User: How does a small helical protein grip a site that mixes exposed hydrophobic side chains with charged groups and backbone that need polar partners? My target is a Rieske domain-containing protein from Pteriomorphia.

Target: MAEPRDVPKPEVEEENKWRYVGEVKELNKKKCHHVHAKSGKKYDVALFCDEGKFYAISAWCSHMGGPLYHGQIEDYNGRCHVMCPWHAYMFDLKTGTNDLGLQQDIYEIKFEKGQLYIQHDSELSLGSYVITCPVK

Starting minibinder: SKARYLRILERALNHLDYVEYQNYGRDFDFFNARSARDIRDYLRAARYASDDPEAAAYYLEQAARIAERFAGDPDVRNLIILLNYLKRIVDQ

Predicted structure:
């Protein structure tokens, strides 16, 4: 803090680390988005859109690291699941649970003025964090 | 739909290959090449019978019965989950 201690401690802001992802109407155009985490690839998010509902789940299958954002949405036991494209493990999109005890991290989503935010420890982007070195 | 059924069946075949690989060279008391071959033959029959849901369901059930012998292995339990799911959707 650059200011005196009279500035309110930002517990609410730290607890509500809401990262802007995109406009709901644009995000609705695809069933899934690979959302990149600035802090590292392992913190990436798979953002699913199904019937106007959004779900944010950790991007990499807890079995062997398969890319869940390439997985298909299945209605399993009456609930939306993602099926991993590598070994077909299915995870509940609301809870991150799997019938065999595997667990994916689930992230909270909020909507504000037609914009979608994900609660996350890292800055998020729909574009990759690629470092391009100048040619010299 | 038939395309959806066939896609998930292919994922089940890929998972079967993975499970077989994880158990390569093990004896009869573990998931083995013979069990994998028998399950694969039933999955291929279920694929061939995609226009006949009753026949496809029968083949998927036979594959599940073989897999159930090895349900102590979590990767085999995932295969059983896939087989039972395929039985539910084959006639959709």
């Amino acid at each position: 803090m650059a200011e005196p201690r009279d500035v309110p401690k930002p517990e609410v802001e730290e607890e509500n680390k809401w990262r802007y992802v995109g406009e709901v109407k644009e995000l609705n155009k695809k069933k899934c988005h690979h959302v990149h985490a600035k802090s590292g690839k392992k913190y990436d998010v798979a953002l699913f859109c199904d019937e106007g509902k959004f779900y944010a789940i950790s991007a990499w299958c807890s079995h062997m690291g398969g890319p869940l954002y390439h997985g298909q949405i299945e209605d399993y036991n009456g609930r939306c699941h993602v099926m991993c494209p590598w070994h077909a493990y299915m995870f509940d999109l609301k809870t991150g649970t799997n019938d065999l005890g595997l667990q994916q991290d689930i992230y909270e989503i909020k909507f504000e003025k037609g914009q979608l935010y994900i609660q996350h420890d890292s800055e998020l982007s729909l574009g990759s964090y690629v470092i391009t070195c100048p040619v010299k | 739909s038939k395309a959806r059924y066939l896609r998930i069946l292919e994922r089940a075949l890929n998972h079967l290959d993975y499970v077989e690989y994880q158990n390569y060279g093990r004896d009869f008391d573990f998931f083995n090449a013979r069990s994998a071959r028998d399950i694969r033959d039933y999955l291929r029959a279920a694929r061939y019978a995609s226009d006949d849901p009753e026949a496809a369901a029968y083949y998927l059930e036979q594959a599940a019965r073989i897999a159930e012998r090895f349900a102590g292995d979590p990767d085999v339990r995932n295969l059983i989950i896939l087989l039972n799911y395929l039985k539910r959707i084959v006639d959709q």

Advisor: It has to cover the greasy patches while replacing the hydrogen bonds that polar groups would make with water. The starting design lays helices 1 and 4 across the target's strands and loops. Every structure and outcome here is computed, not measured.

User: Binder Tyr18, in helix 1, hydrogen-bonds to target His63 and lies against His87, while binder Leu9 makes no lasting contact. Is L9I with Y18F likely to harm binding?

Advisor: No, it is predicted to be beneficial, and this variant becomes the parent. Phe18 gives up the hydrogen bond but touches target His63, Met64 and His87. That patch may prefer a plain ring, though Ile9, still off the interface, could contribute.

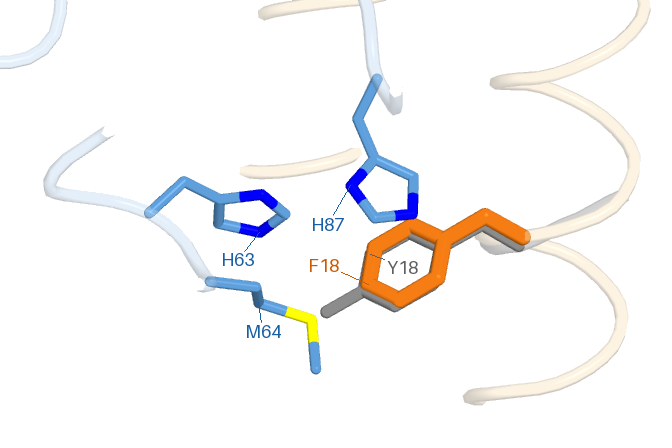
Y18F beside target His63, Met64 and His87, with the old side chain gray, the new one orange and target residues blue. These views use one predicted model apiece and draw its polar contacts as dashes; some don't hold up in repeat predictions, and the text doesn't count them.

User: In helix 1, Ile8 rests on target Glu74 and Met83. Binder Arg11 covers target Met83 and Pro85 and hydrogen-bonds to Gln72 and the Pro85 backbone. Would I8R with R11W tighten or loosen the grip?

Advisor: Loosen it greatly, by prediction. No reliable pose emerges, so contacts cannot say which substitution is responsible.

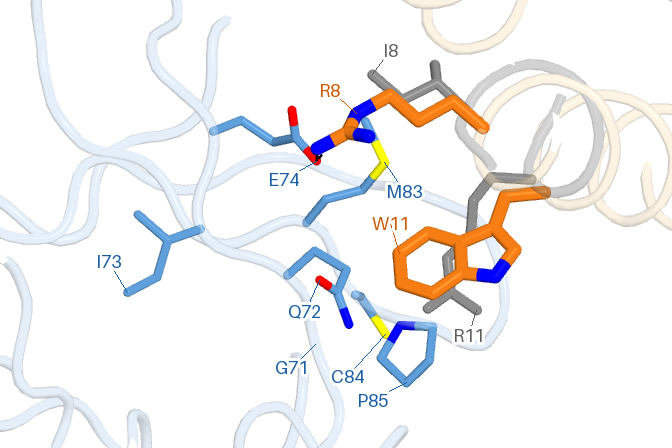
I8R and R11W near target Gln72, Glu74, Met83 and Pro85.

User: Binder Phe30 sits in a loop off the interface, and Pro74 in helix 4 only grazes target Tyr89 and Leu100. Can I order F30Y with P74L without worrying about losing binding?

Advisor: Yes, predicted binding improves, and both are carried forward. Binder Leu74 settles against target Leu100, while Tyr30 stays clear. Added hydrophobic contact is plausible, but the pair's effects are not separated.

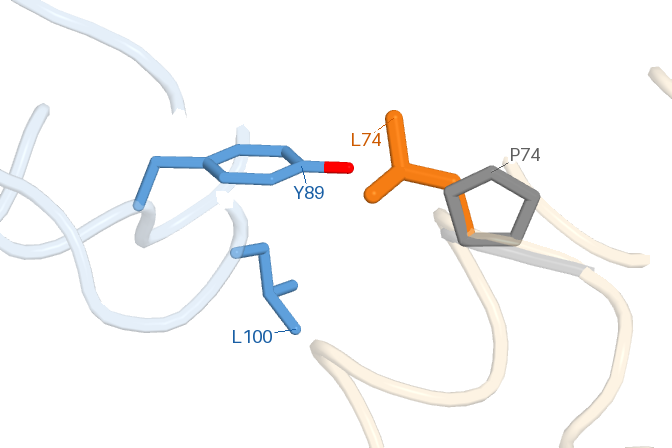
P74L beside target Tyr89 and Leu100.

User: Would you expect R11W with F18E to help engagement? They replace the arginine reaching target Gln72 and Pro85, and the ring on His63, Met64 and His87.

Advisor: No, they should hinder it. Trp11 spreads from target Gly71 to Pro85 without arginine's hydrogen bonds, Glu18 loses target His63, and binder His15 releases the target's His87 backbone. Either tryptophan's bulk or a charge beside methionine could be costly.

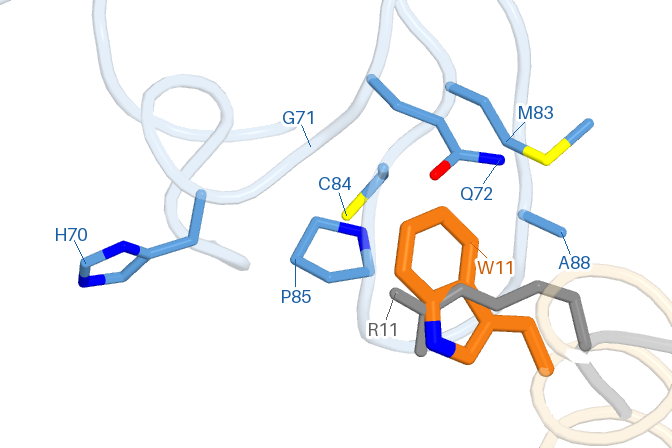
R11W near target Gln72, Met83 and Pro85.

User: Binder Tyr85, in helix 4, hydrogen-bonds to target Glu74 and the Asp75 backbone and lies against Tyr76 and Met90. Is Y85R likely to be harmful alongside F18Y, on the His63 patch?

Advisor: Yes, likely very harmful, with no dependable pose predicted. The starting design accommodated Tyr18, so I suspect losing the ring at binder position 85, though that is not isolated.

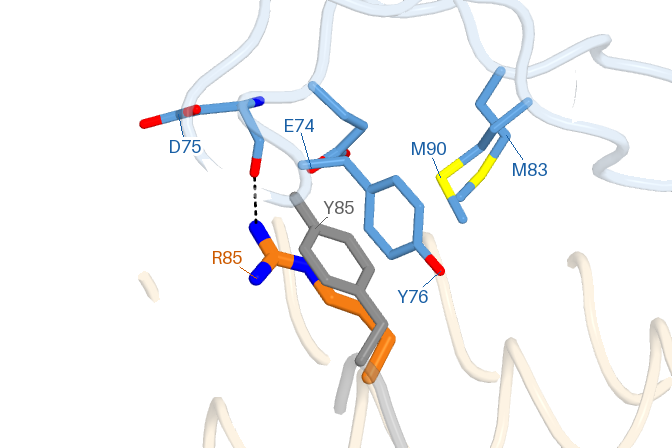
Y85R near target Glu74, Tyr76 and Met90.

User: Binder Arg4, in helix 1, forms a salt bridge with target Glu74. Asn78, in helix 4, hydrogen-bonds to the target's His87 backbone and touches Tyr89 and Leu100. Would R4K with N78L tighten or loosen the grip?

Advisor: It is expected to loosen sharply, and the binder cannot be placed with confidence. Lysine keeps the charge with less reach, while leucine's side chain cannot hydrogen-bond; either could matter.

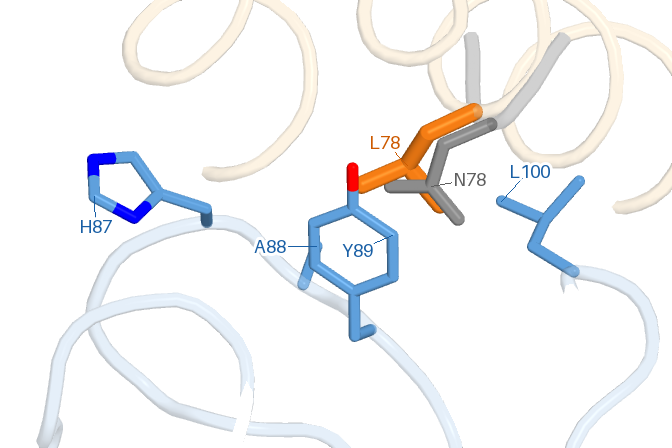
N78L near target His87, Ala88, Tyr89 and Leu100.

User: Can I safely order N78L alone, replacing just that partner of the target's His87 backbone?

Advisor: No, binding likely drops steeply. Leu78 touches target Ala88, Tyr89 and Leu100, but the hydrogen bond is gone. Hydrophobic contact apparently cannot compensate for covering a backbone group and leaving it unpaired.

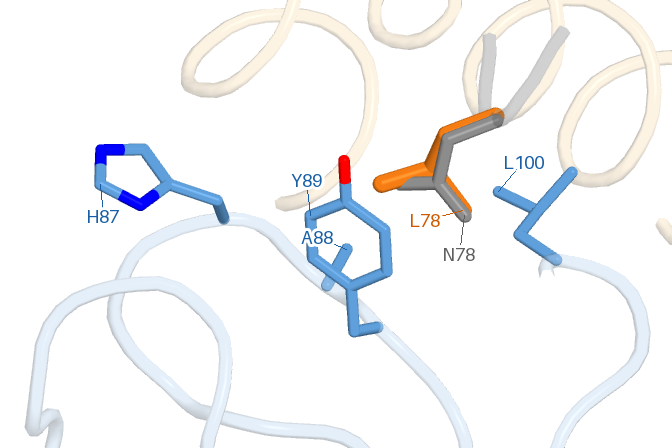
N78L alone, beside target His87, Ala88, Tyr89 and Leu100.

User: Binder Ile81, in helix 4, touches target Tyr76 and Leu100. Would you expect I81M to help, together with R11W at the target's Gln72 and Pro85?

Advisor: No, engagement should suffer. Met81 trades target Leu100 for Met90. Trp11 again lacks arginine's hydrogen bonds, and binder His15 again loses its backbone partner. The repetition casts suspicion on tryptophan without clearing methionine.

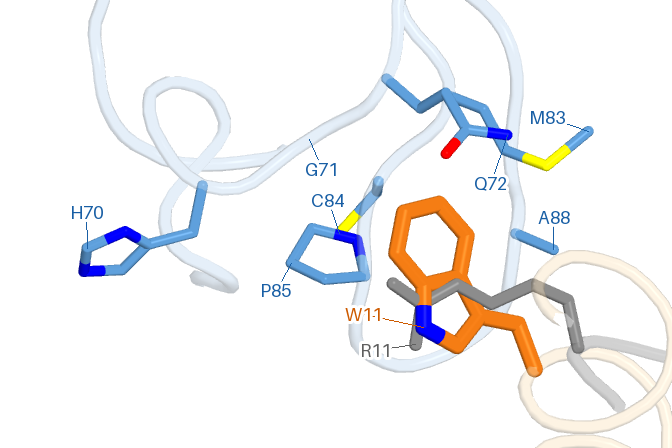
R11W against target Gln72, Met83 and Pro85.

User: Binder Gln22, in helix 1, has no persistent target contact. Is Q22K likely to be harmful?

Advisor: No, it is likely beneficial, and it joins the parent. Lys22 makes no stable contact either, so the contacts leave this gain unexplained.

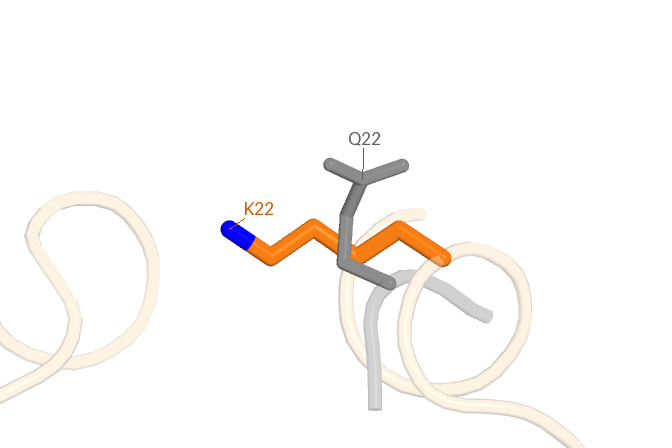
Q22K, with no target residue close enough to draw.

User: Binder Leu74 touches target Leu100, and binder Tyr85 hydrogen-bonds to target Glu74 beside Tyr76 and Met90. Would L74E with Y85F tighten or loosen the grip?

Advisor: Loosen it, in the prediction. The new glutamate still meets target Leu100, and Phe85 keeps its neighbours and adds Met83, but cannot hydrogen-bond. Either that loss or a charge against leucine may be the cost.

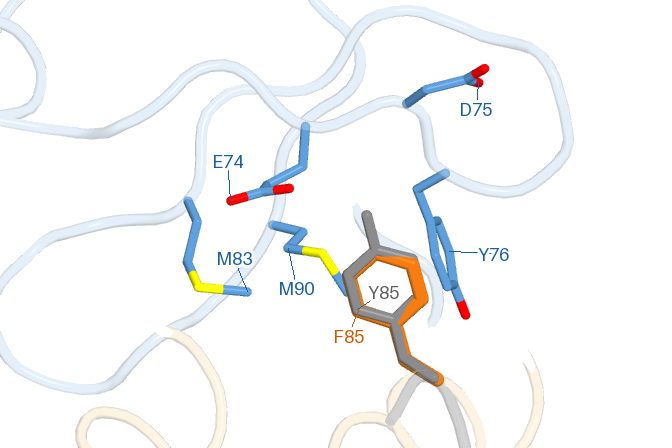
Y85F beside target Glu74, Tyr76, Met83 and Met90.

User: Can I order R11N with Y85H without losing binding? They replace the arginine on target Gln72, Met83 and Pro85, and the tyrosine bonded to Glu74.

Advisor: Yes, binding should hold steady, though the parent stays. Asn11 touches only target Met83, so arginine's hydrogen bonds seem dispensable here. His85 keeps the bond to target Glu74 and contact with Tyr76, suggesting that a hydrogen-bonding ring suits this spot.

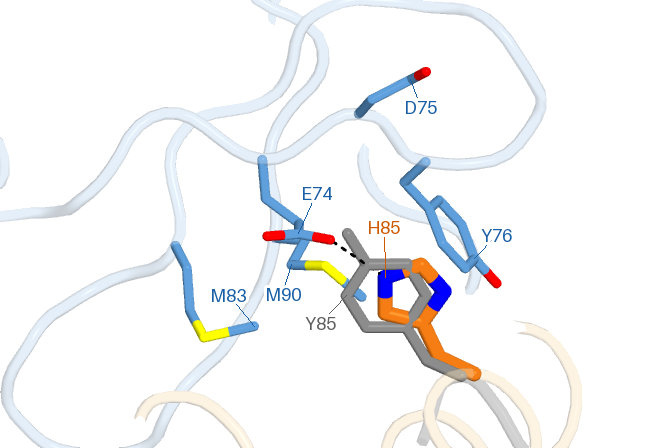
Y85H beside target Glu74 and Tyr76.

User: In helix 4, binder Asp75 hydrogen-bonds to target His63 and Tyr89, and Arg77 leans on target Leu100. Would you expect D75A with R77T to help?

Advisor: No, they should hinder engagement severely. Thr77 still reaches target Leu100, but Ala75 merely brushes Tyr89, and binder Arg11 loses its hydrogen bonds. The missing carboxylate is the likelier cause, although it was not removed alone.

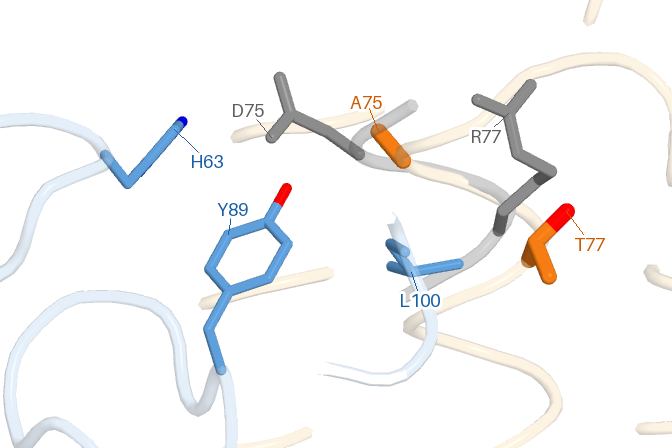
D75A and R77T near target His63, Tyr89 and Leu100.

User: Binder Ser50 lies in a loop away from the target, and Ile81 touches target Tyr76 and Leu100. Is S50P with I81V likely to be harmful?

Advisor: No, the pair is predicted to help and is kept. Val81 retains target Leu100, and binder Arg7 gains a salt bridge to target Glu74. Valine may let the helices settle differently, or proline may stiffen the loop.

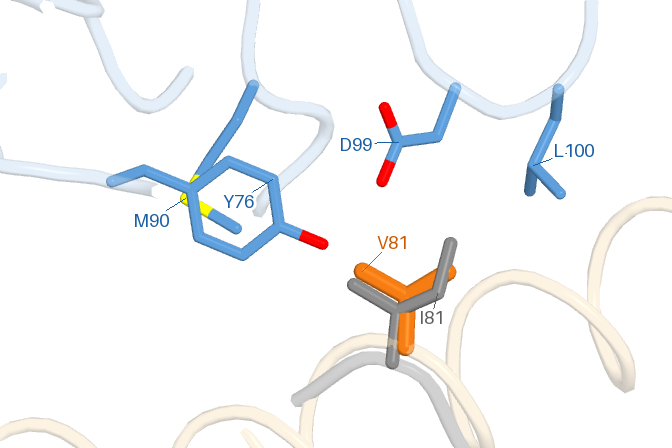
I81V near target Tyr76, Met90 and Leu100.

User: Besides that salt bridge, Arg7 in helix 1 hydrogen-bonds to target Gln72. Would R7K tighten or loosen the grip?

Advisor: Neither, likely, so the parent stays. Lys7 only rests against target Gln72, but binder Arg11 regains its hydrogen bond there, perhaps compensating.

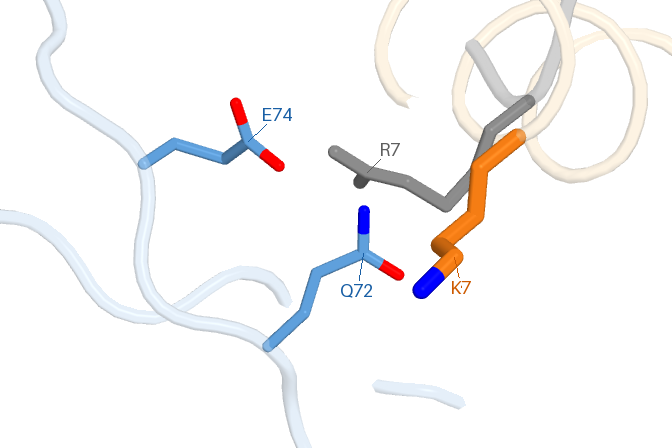
R7K near target Gln72 and Glu74.

User: Can I order N78D without worry? It keeps the shape of the asparagine bonded to the target's His87 backbone.

Advisor: No, predicted binding falls drastically, and no trustworthy pose remains. Asparagine probably donates its hydrogen bond to a backbone carbonyl, which neither aspartate nor leucine can do.

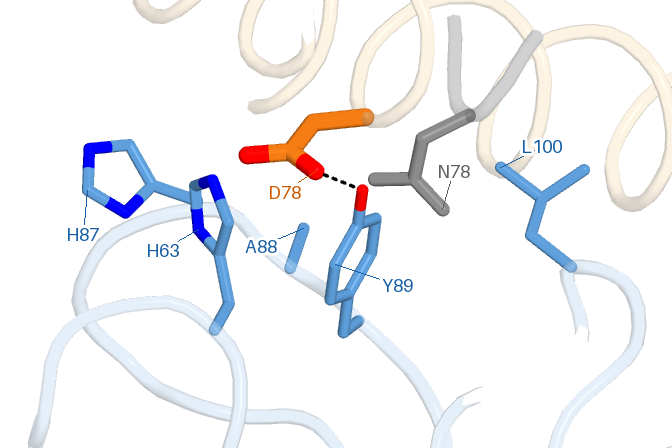
N78D near target His63, His87 and Tyr89.

User: Binder Arg4 pairs with target Glu74 and the Asp75 backbone. Arg11 now touches target Met83, Pro85 and Ala88 and bonds to the Cys84 and Pro85 backbone. Would you expect R4Q with R11W to help?

Advisor: No, engagement should be much worse. Gln4 hardly reaches target Glu74, and Trp11 keeps the nonpolar contacts without the hydrogen bonds. Losing the salt bridge may compound a poor tryptophan fit.

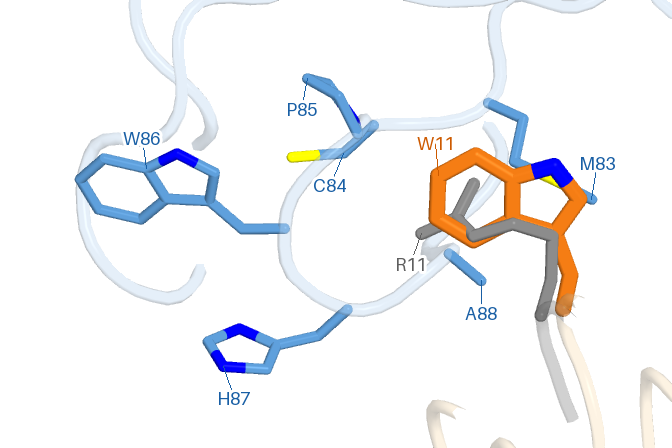
R11W near target Met83, Cys84, Pro85 and Ala88.

User: Binder His15, in helix 1, hydrogen-bonds to the target's His87 backbone. Is H15A likely to be harmful?

Advisor: No, it is likely beneficial, and it enters the parent. Ala15 only skims target His87, while binder Ile8 regains contact with target Glu74. Histidine's bond evidently is not needed, and alanine may relieve crowding or stabilize the helix.

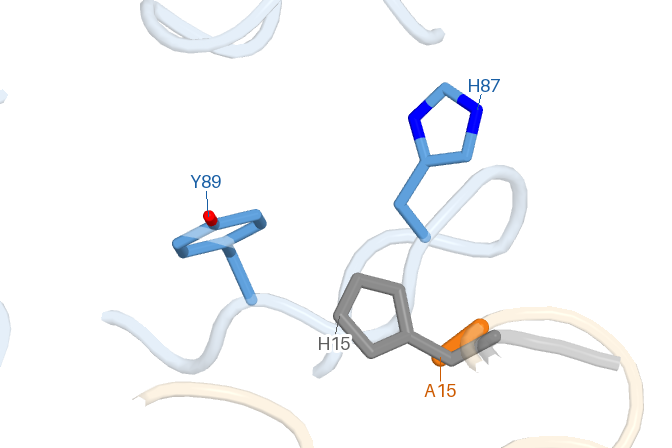
H15A near target His87 and Tyr89.

User: Would I8V, shortening that contact with target Glu74, tighten or loosen the grip when paired with P53A, off the interface in helix 3?

Advisor: Neither, by prediction, so the parent stands. Val8 just grazes target Gln72, Glu74 and Met83, and Ala53 stays clear, suggesting that isoleucine's extra bulk contributes little.

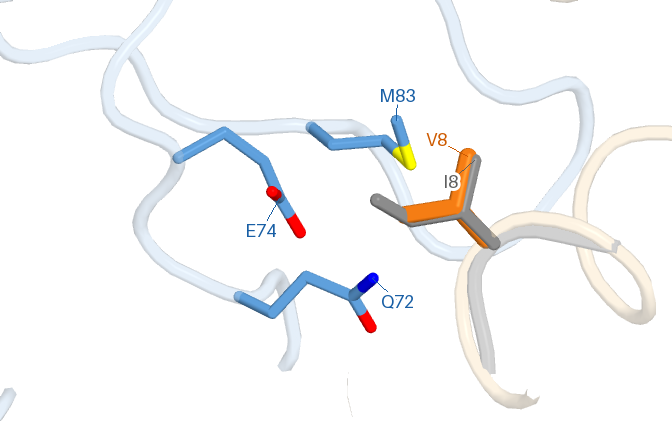
I8V near target Gln72, Glu74 and Met83.

User: Which design comes out best?

Advisor: The one carrying L9I, H15A, Y18F, Q22K, F30Y, S50P, P74L and I81V. It is predicted to bind far better than the start, with a confidently modelled interface.

Final design: SKARYLRIIERALNALDFVEYKNYGRDFDYFNARSARDIRDYLRAARYAPDDPEAAAYYLEQAARIAERFAGDLDVRNLIVLLNYLKRIVDQ

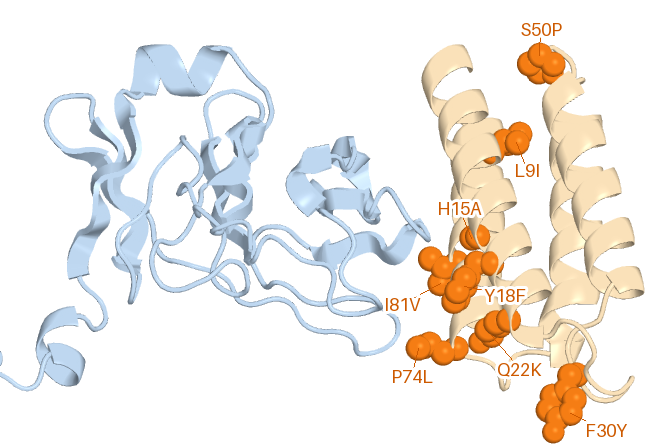
The final complex, with the target pale blue, the binder pale orange and side chains that differ from the start as orange spheres.

User: What does this target want from a binder?

Advisor: The predictions favor specific polar partners surrounded by hydrophobic contact. The clearest is binder Asn78 at the target's His87 backbone, where leucine and aspartate each fare badly. Evidence from paired substitutions supports binder Asp75 for target His63 and Tyr89, and, for target Glu74, binder Arg4 plus a hydrogen-bonding ring, tyrosine or histidine, at position 85.

Around these, the favored binder has Phe18 on target His63, Met64 and His87, Leu74 and Val81 on target Leu100, and a small residue at position 15. Binder positions 7, 8 and 11 tolerate some smaller side chains.

Avoid stripping the polar anchors, and be wary of glutamate at binder positions 18 and 74 or arginine at 8 and 85, though none was tested alone. The same caution applies to Trp11: every variant containing it is predicted to bind worse.